Biochemist: A lone tryptophan marks this site on the Antitoxin SocA-like Panacea domain-containing protein from Brachyspira.

Our target: MNNKYNDNKKYETIVHYIINSCDDIRKLGSIKLNKILFYSDCDMFVRKNKTITNDKYIKRQFGPVPKKILTILSNLEKKKKISIRNPSQNRLYDTTLYFSLTDDMDLDILTAEEVSILEHYLKIISNNYTAKEISEISHDRIWELADLGEEIPIYTIHASETEEINADDIEALSAAL

The starting minibinder: GETYYVLKAVKLDGKYYAVLARIDGDDVEILFVSPGVDEDDVDVFAMFSPERRIFVILRIYGDDSSLFTVDVANN

Predicted complex (target, then binder):
């Protein structure tokens, strides 16, 4: 028994719930699953200063990825809770498909608030975006007056290196430190 | 004029910081500076909650990450 400190029961339930609650398996996939978890954790963090998954995030090609997600998926598959089909050469099947094999899950491990948040981002992300769209949704800035009767429910900025800092920025940063 | 927010990963004196700034014309206001880290290869992401007027900042460095919030509702 080499997994004595691994208590992933809640996290496995979170991921199984998302997969089981998706009404069209073609509308999910690995990219969207990662985004659903990320935005749900952020939303809970705004509300309660804690996350739902209690995971860390790493940088991958399409943005932040939960550090444990592959382990969680593998555990669910080993337990016969899900089946995973990887992308094929056919463009129609070039995203990962997750099949829920059972409705049997212990939802009592999740609070009503956690379920509500997960369901919210599942519905938005699975129904309103392609995998390409949600991967490419990024802004170099966010306008305060959002000139929008348009709904943009998810705003993301990414910065991996600093643009050149002007003298005013350096002065303000030094004063804030 | 137009007001907007930018997010930067900044190196200063050998440390990396996540910085959120508000830009209003020529005015720059630093709203948040994370604790510094020694790690190279820092990535910073932000998600904005328009309903709450709060940024959630994810900073990734090495095999670790941190989350921060910045409330901009009255700024």

Structural biologist: That is the target's Trp143, in a loop flanked by binder strands in the model. Every structure and binding effect here is computed, and none is an experimental finding.

Biochemist: The first step changes the binder with F48M and I60V. Phe48 meets target Ile142 and Tyr155, and Ile60 covers target Tyr57 to Lys59. Is this an improvement?

Structural biologist: No, a large predicted regression, with no reliable pose. Losing a ring and shortening a side chain may loosen both patches, but their effects can't be separated.

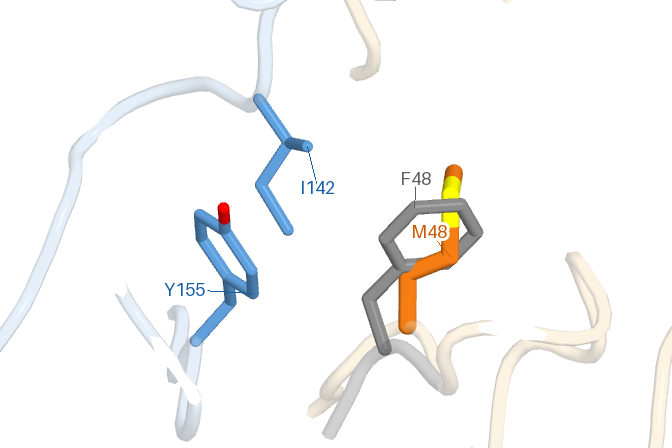
F48M on the earlier pose near target Ile142 and Tyr155, with the old side chain gray, the new orange and target residues blue. These views use one predicted model apiece and draw its polar contacts as dashes; the text counts only contacts that most of the models share.

Biochemist: What do you predict for I60W with L67E? Ile60 has those same neighbors, and Leu67 touches target Phe45.

Structural biologist: Probably much weaker engagement, again without a dependable pose. Tryptophan may be too bulky, or glutamate too polar beside an aromatic ring.

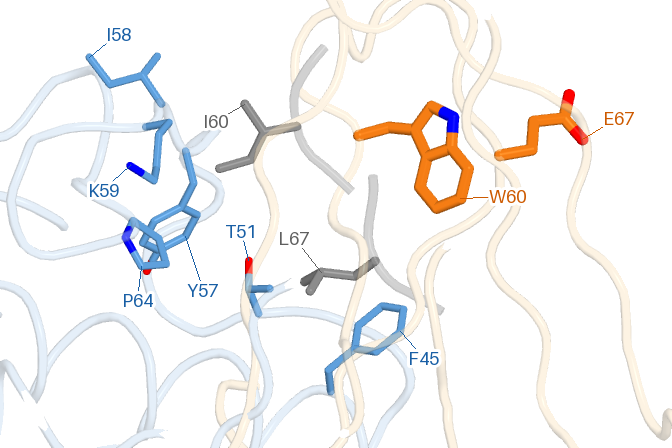
I60W and L67E on the earlier pose, near target Phe45, Tyr57 and Ile58.

Biochemist: Do F48Y and L67M, at positions facing target Ile142, Tyr155 and Phe45, gain binding?

Structural biologist: Yes, a predicted gain, making this the current lead. Tyr48 keeps its contact with target Ile142 and backbone hydrogen bond to Tyr155. Met67 reaches target Thr51 and Tyr57 besides Phe45. Its flexible chain may fill that patch better, though either change could be responsible.

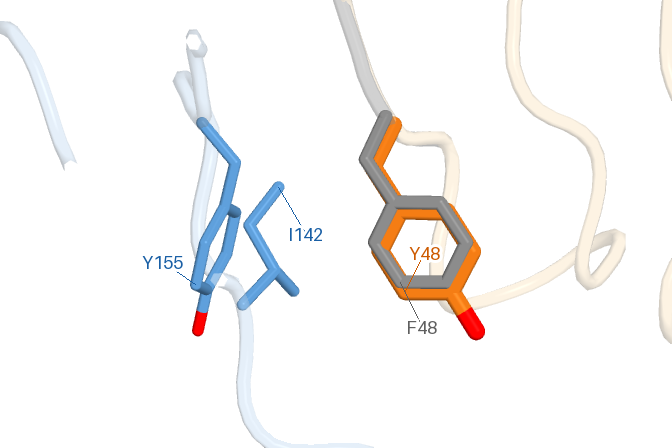
F48Y beside target Ile142 and Tyr155.

Biochemist: Do T3R and T69R damage the interface? Thr3 pairs its backbone with target Glu144, and Thr69 touches target Phe45.

Structural biologist: No, predicted binding benefits, and both carry forward. Arg3 adds a salt bridge to target Glu144. Arg69 extends to target Asn49 and hydrogen-bonds to the backbone of target Val46. Both plausibly reach partners too distant for threonine.

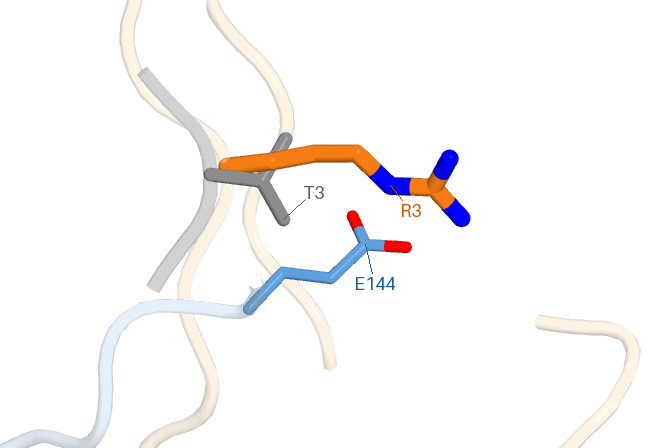
T3R beside target Glu144.

Biochemist: Assess whether Y48F with F68Q does harm. Tyr48 lies against target Ile142, while Phe68 only grazes target Phe45.

Structural biologist: It does; predicted binding suffers badly, and no credible pose emerges. Phenylalanine worked at 48 in the starting design, so I suspect F68Q. Phe68 might support the binder's own fold.

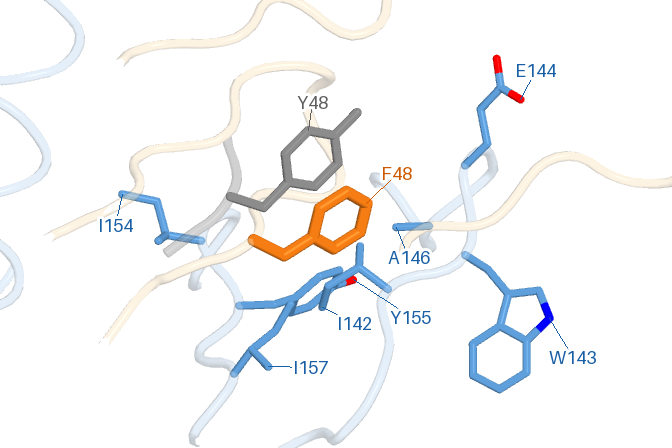
Y48F on the earlier pose, near target Ile142 and Tyr155.

Biochemist: Are D27N and L58M an improvement? Asp27 has no lasting partner, and Leu58 sits against target Phe38, Tyr57 and Pro64.

Structural biologist: No; predicted binding is neither better nor worse, so the current lead stays. Asn27 remains uninvolved, and Met58 keeps target Phe38 and Tyr57 but leaves Pro64. A similarly sized nonpolar chain apparently suffices.

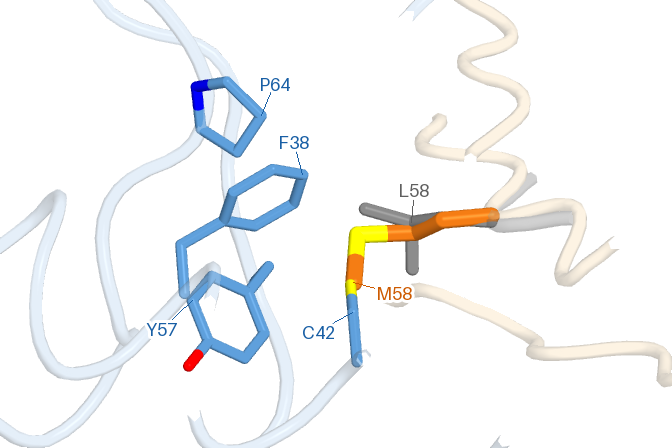
L58M among target Phe38, Tyr57 and Pro64.

Biochemist: What should follow from V42L and R69Y? Val42 brushes target Ser160, and Arg69 engages target Phe45, Val46 and Asn49.

Structural biologist: Probably far weaker engagement. Leu42 stays marginal, while Tyr69 retains only target Phe45. The lost backbone hydrogen bond may matter, since a rigid ring cannot follow arginine's path.

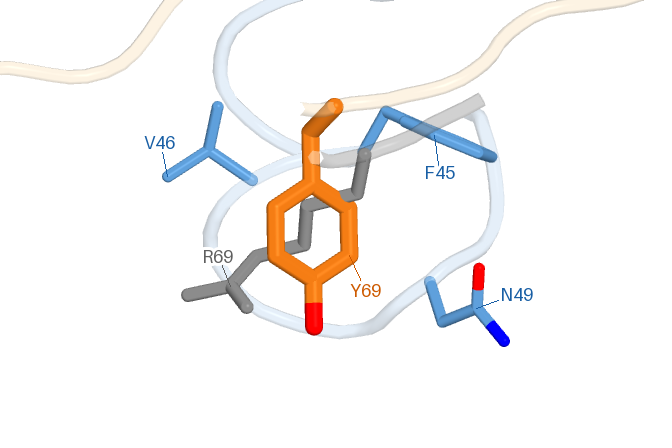
R69Y near target Phe45, Val46 and Asn49.

Biochemist: Is M47F with S49D a gain-of-binding variant? Met47 touches target Phe38, Tyr39, Cys42 and Ile154, and Ser49 touches target Val46.

Structural biologist: Yes, it gains in the model and becomes the current lead. Phe47 lies along target Tyr39, Cys42, Asp43 and Val46, a helix face that may suit a broad ring. Asp49 keeps target Val46 but approaches the like-charged target Asp43, so its contacts don't explain a gain.

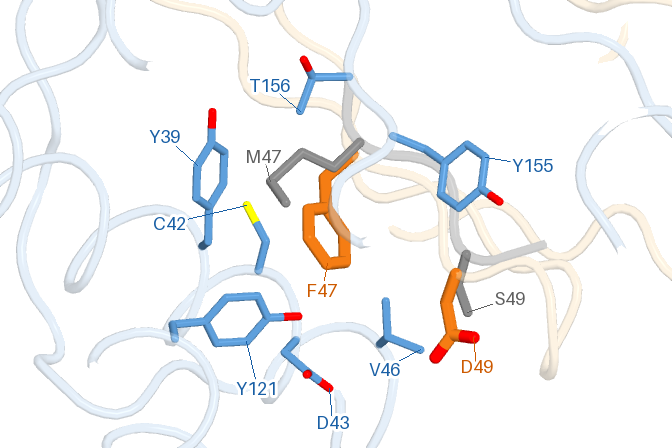
M47F and S49D beside target Tyr39, Cys42, Asp43 and Val46.

Biochemist: Would F45T and I54P hurt? The binder's Phe45 nestles among target Lys59, Gly63, Pro64 and His158, and Ile54 touches target Val46.

Structural biologist: Yes, predicted binding suffers severely, leaving no trustworthy pose. Threonine probably underfills the ring's space, and proline removes a backbone hydrogen-bond donor from a strand. Either could be enough.

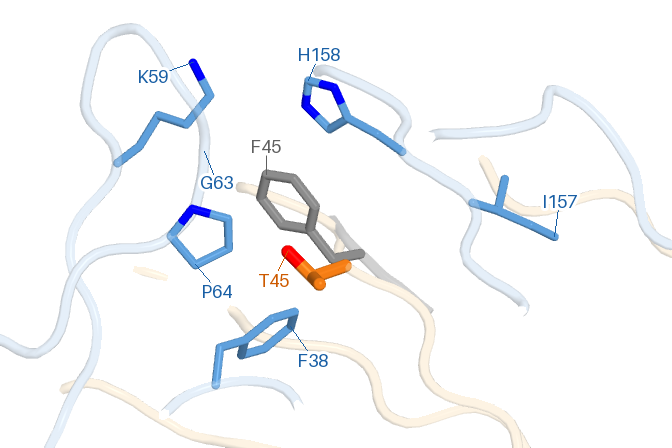
F45T on the earlier pose, near target Lys59, Pro64 and His158.

Biochemist: Assess D43N with D49N for damage. Binder Asp43 touches target Lys59 and Ser160 and hydrogen-bonds to His158; Asp49 sits by target Asp43 and Val46.

Structural biologist: Predicted binding is stable, and the current lead stands. Asn43 preserves those contacts, while Asn49 removes the like-charge pairing to no evident benefit. Neither charge seems essential.

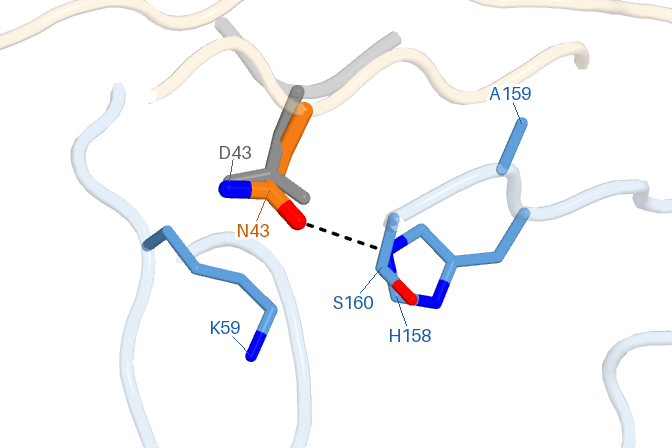
D43N beside target Lys59, His158 and Ser160.

Biochemist: Do D64E and S65Q improve things? Asp64 forms a salt bridge with target Lys56, and Ser65 hydrogen-bonds with target Lys56 and Tyr57.

Structural biologist: No, the model shows a steep regression. Glu64 finds no stable partner. Gln65 still bonds to target Tyr57, but the hydrogen bond to Lys56 goes. Longer side chains may disturb this close-fitting edge.

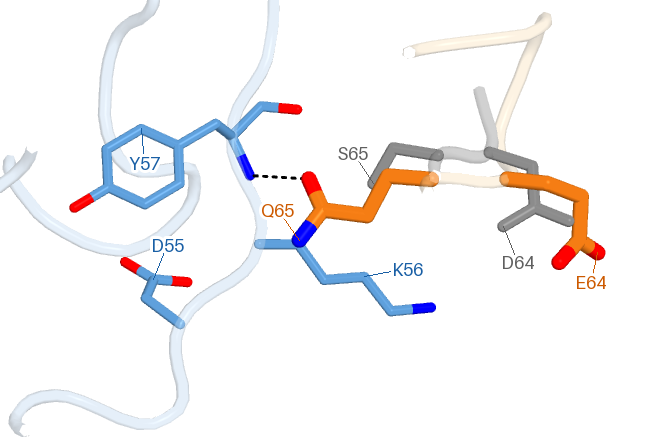
S65Q and D64E near target Lys56 and Tyr57, with the old binder laid onto the new pose.

Biochemist: Predict the consequence of R3V with D43N. Arg3 bridges to target Glu144, and binder Asp43 bonds to target His158.

Structural biologist: Probably no change in engagement, so neither is kept. Val3 loses the salt bridge but retains the backbone pairing, and Asn43 keeps its hydrogen bond. The bridge looks dispensable, hinting that Arg69 drove the earlier gain.

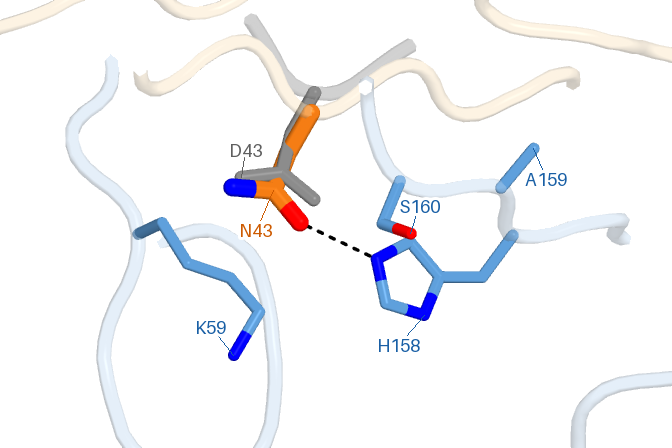
D43N near target Lys59, His158 and Ser160.

Biochemist: Do F47E and F68L gain binding? Phe47 covers the target helix around Cys42, and Phe68 skims target Phe45.

Structural biologist: No, the predicted loss is large, with no convincing pose. Glutamate would put a charge on a mostly nonpolar patch beside target Asp43. Losing Phe68 is again a competing explanation.

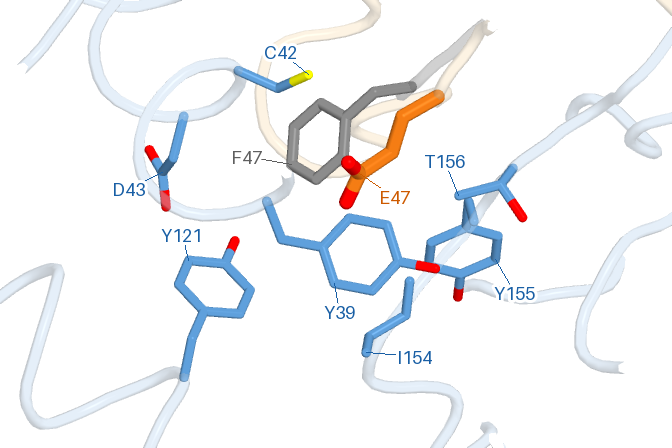
F47E on the earlier pose, near target Tyr39, Cys42 and Asp43.

Biochemist: Do E2I and A46F damage the interface? Glu2 hardly reaches target Trp143, and Ala46 pairs its backbone with target Ile157.

Structural biologist: Yes, predicted binding suffers. Ile2 meets target Trp143 and Phe46 meets target His139, Ile142 and Tyr155, but the binder shifts and Arg3 loses target Glu144. The ring may wedge the partners out of position.

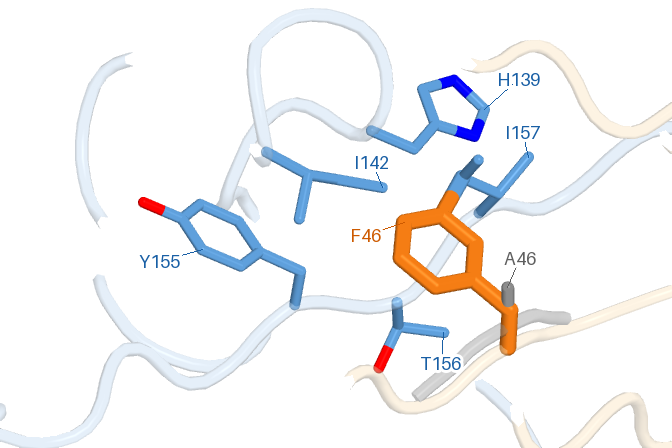
A46F among target His139, Ile142, Tyr155 and Ile157.

Biochemist: Assess whether S65A and R69L do damage. Ser65 bonds with target Lys56 and Tyr57, and Arg69 with the backbone of target Val46.

Structural biologist: They do; computed binding falls sharply. Ala65 scarcely touches target Tyr57, and Leu69 rests on target Phe45 and Val46 without a hydrogen bond. Neither side chain can donate one, which probably contributes.

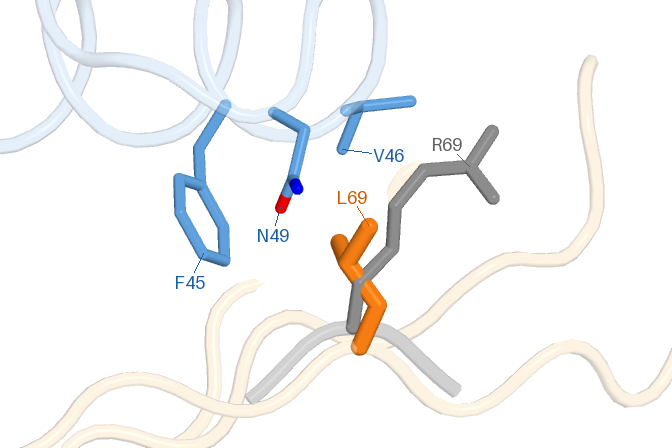
R69L beside target Phe45, Val46 and Asn49.

Biochemist: Is A9T with F47R an improvement? Ala9 lightly touches target Ala159, Glu161 and Glu163, while Phe47 lies on target Tyr39, Cys42, Asp43 and Val46.

Structural biologist: No, a major predicted regression, and the pose is unresolved. Even with target Asp43 nearby, positive charge seems no more welcome at 47 than negative, although A9T may share the blame.

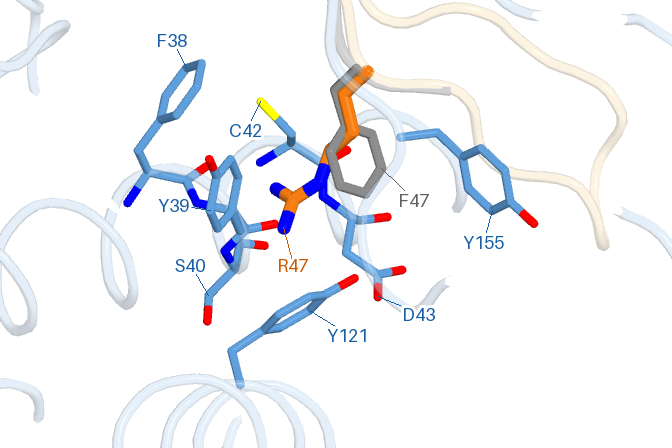
F47R on the earlier pose, near target Tyr39, Cys42 and Asp43.

Biochemist: What do you expect from D41Y and D64Y? Asp41 has no regular partner, and Asp64 bridges to target Lys56.

Structural biologist: Probably unchanged engagement, leaving the current lead in place. Tyr41 reaches target Ser160, while Tyr64 gives up the bridge and just brushes target Tyr57. Unless these effects cancel, the bridge is optional, which points to S65Q in the earlier loss with D64E.

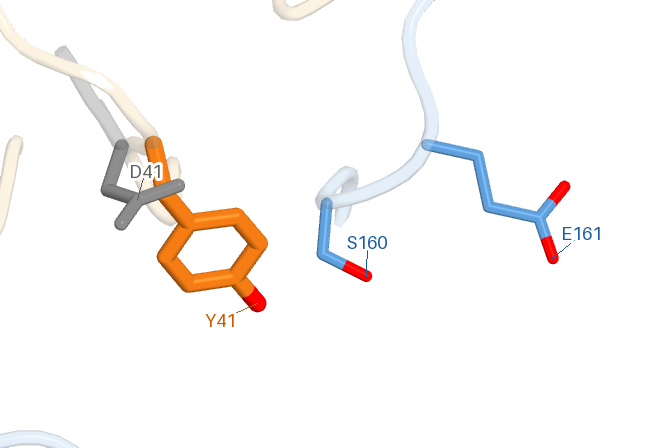
D41Y near target Ser160 and Glu161.

Biochemist: Which design comes out best overall?

Structural biologist: The one carrying T3R, M47F, F48Y, S49D, L67M and T69R. It has a confidently modelled interface and is predicted to bind far better than the start.

Its sequence: GERYYVLKAVKLDGKYYAVLARIDGDDVEILFVSPGVDEDDVDVFAFYDPERRIFVILRIYGDDSSMFRVDVANN

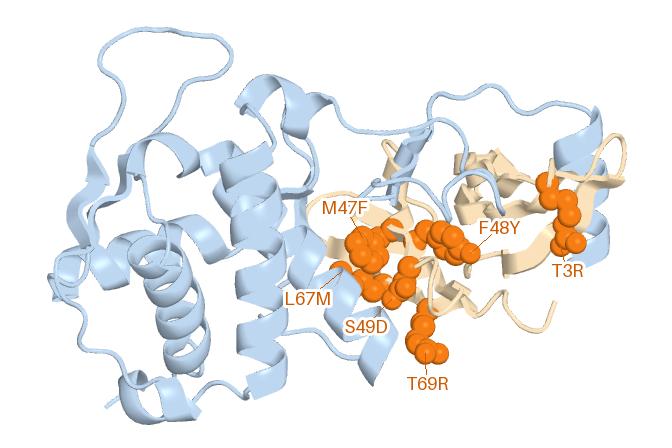
The final complex, target pale blue and binder pale orange, with side chains that differ from the start as orange spheres.

Biochemist: So what does this target want from a binder?

Structural biologist: The predictions favor backbone pairing of binder positions 44, 46 and 48 with target Ala159, Ile157 and Tyr155, and of 3 and 5 with target Glu144 and Ile142. Around that, they favor aromatic rings at binder 45, 47 and 48, a small residue at 46, and medium nonpolar chains at 58, 60 and 67. Ser65 and Arg69 supply hydrogen bonds to the target's backbone, and Phe68 seems worth preserving despite its slight contact. Charges at 3, 43, 49 and 64 look negotiable.

Avoid charge at 47 or 67, bulk at 46 or 60, and proline in the strand at 54. Since the changes come in pairs, each of these preferences remains an inference.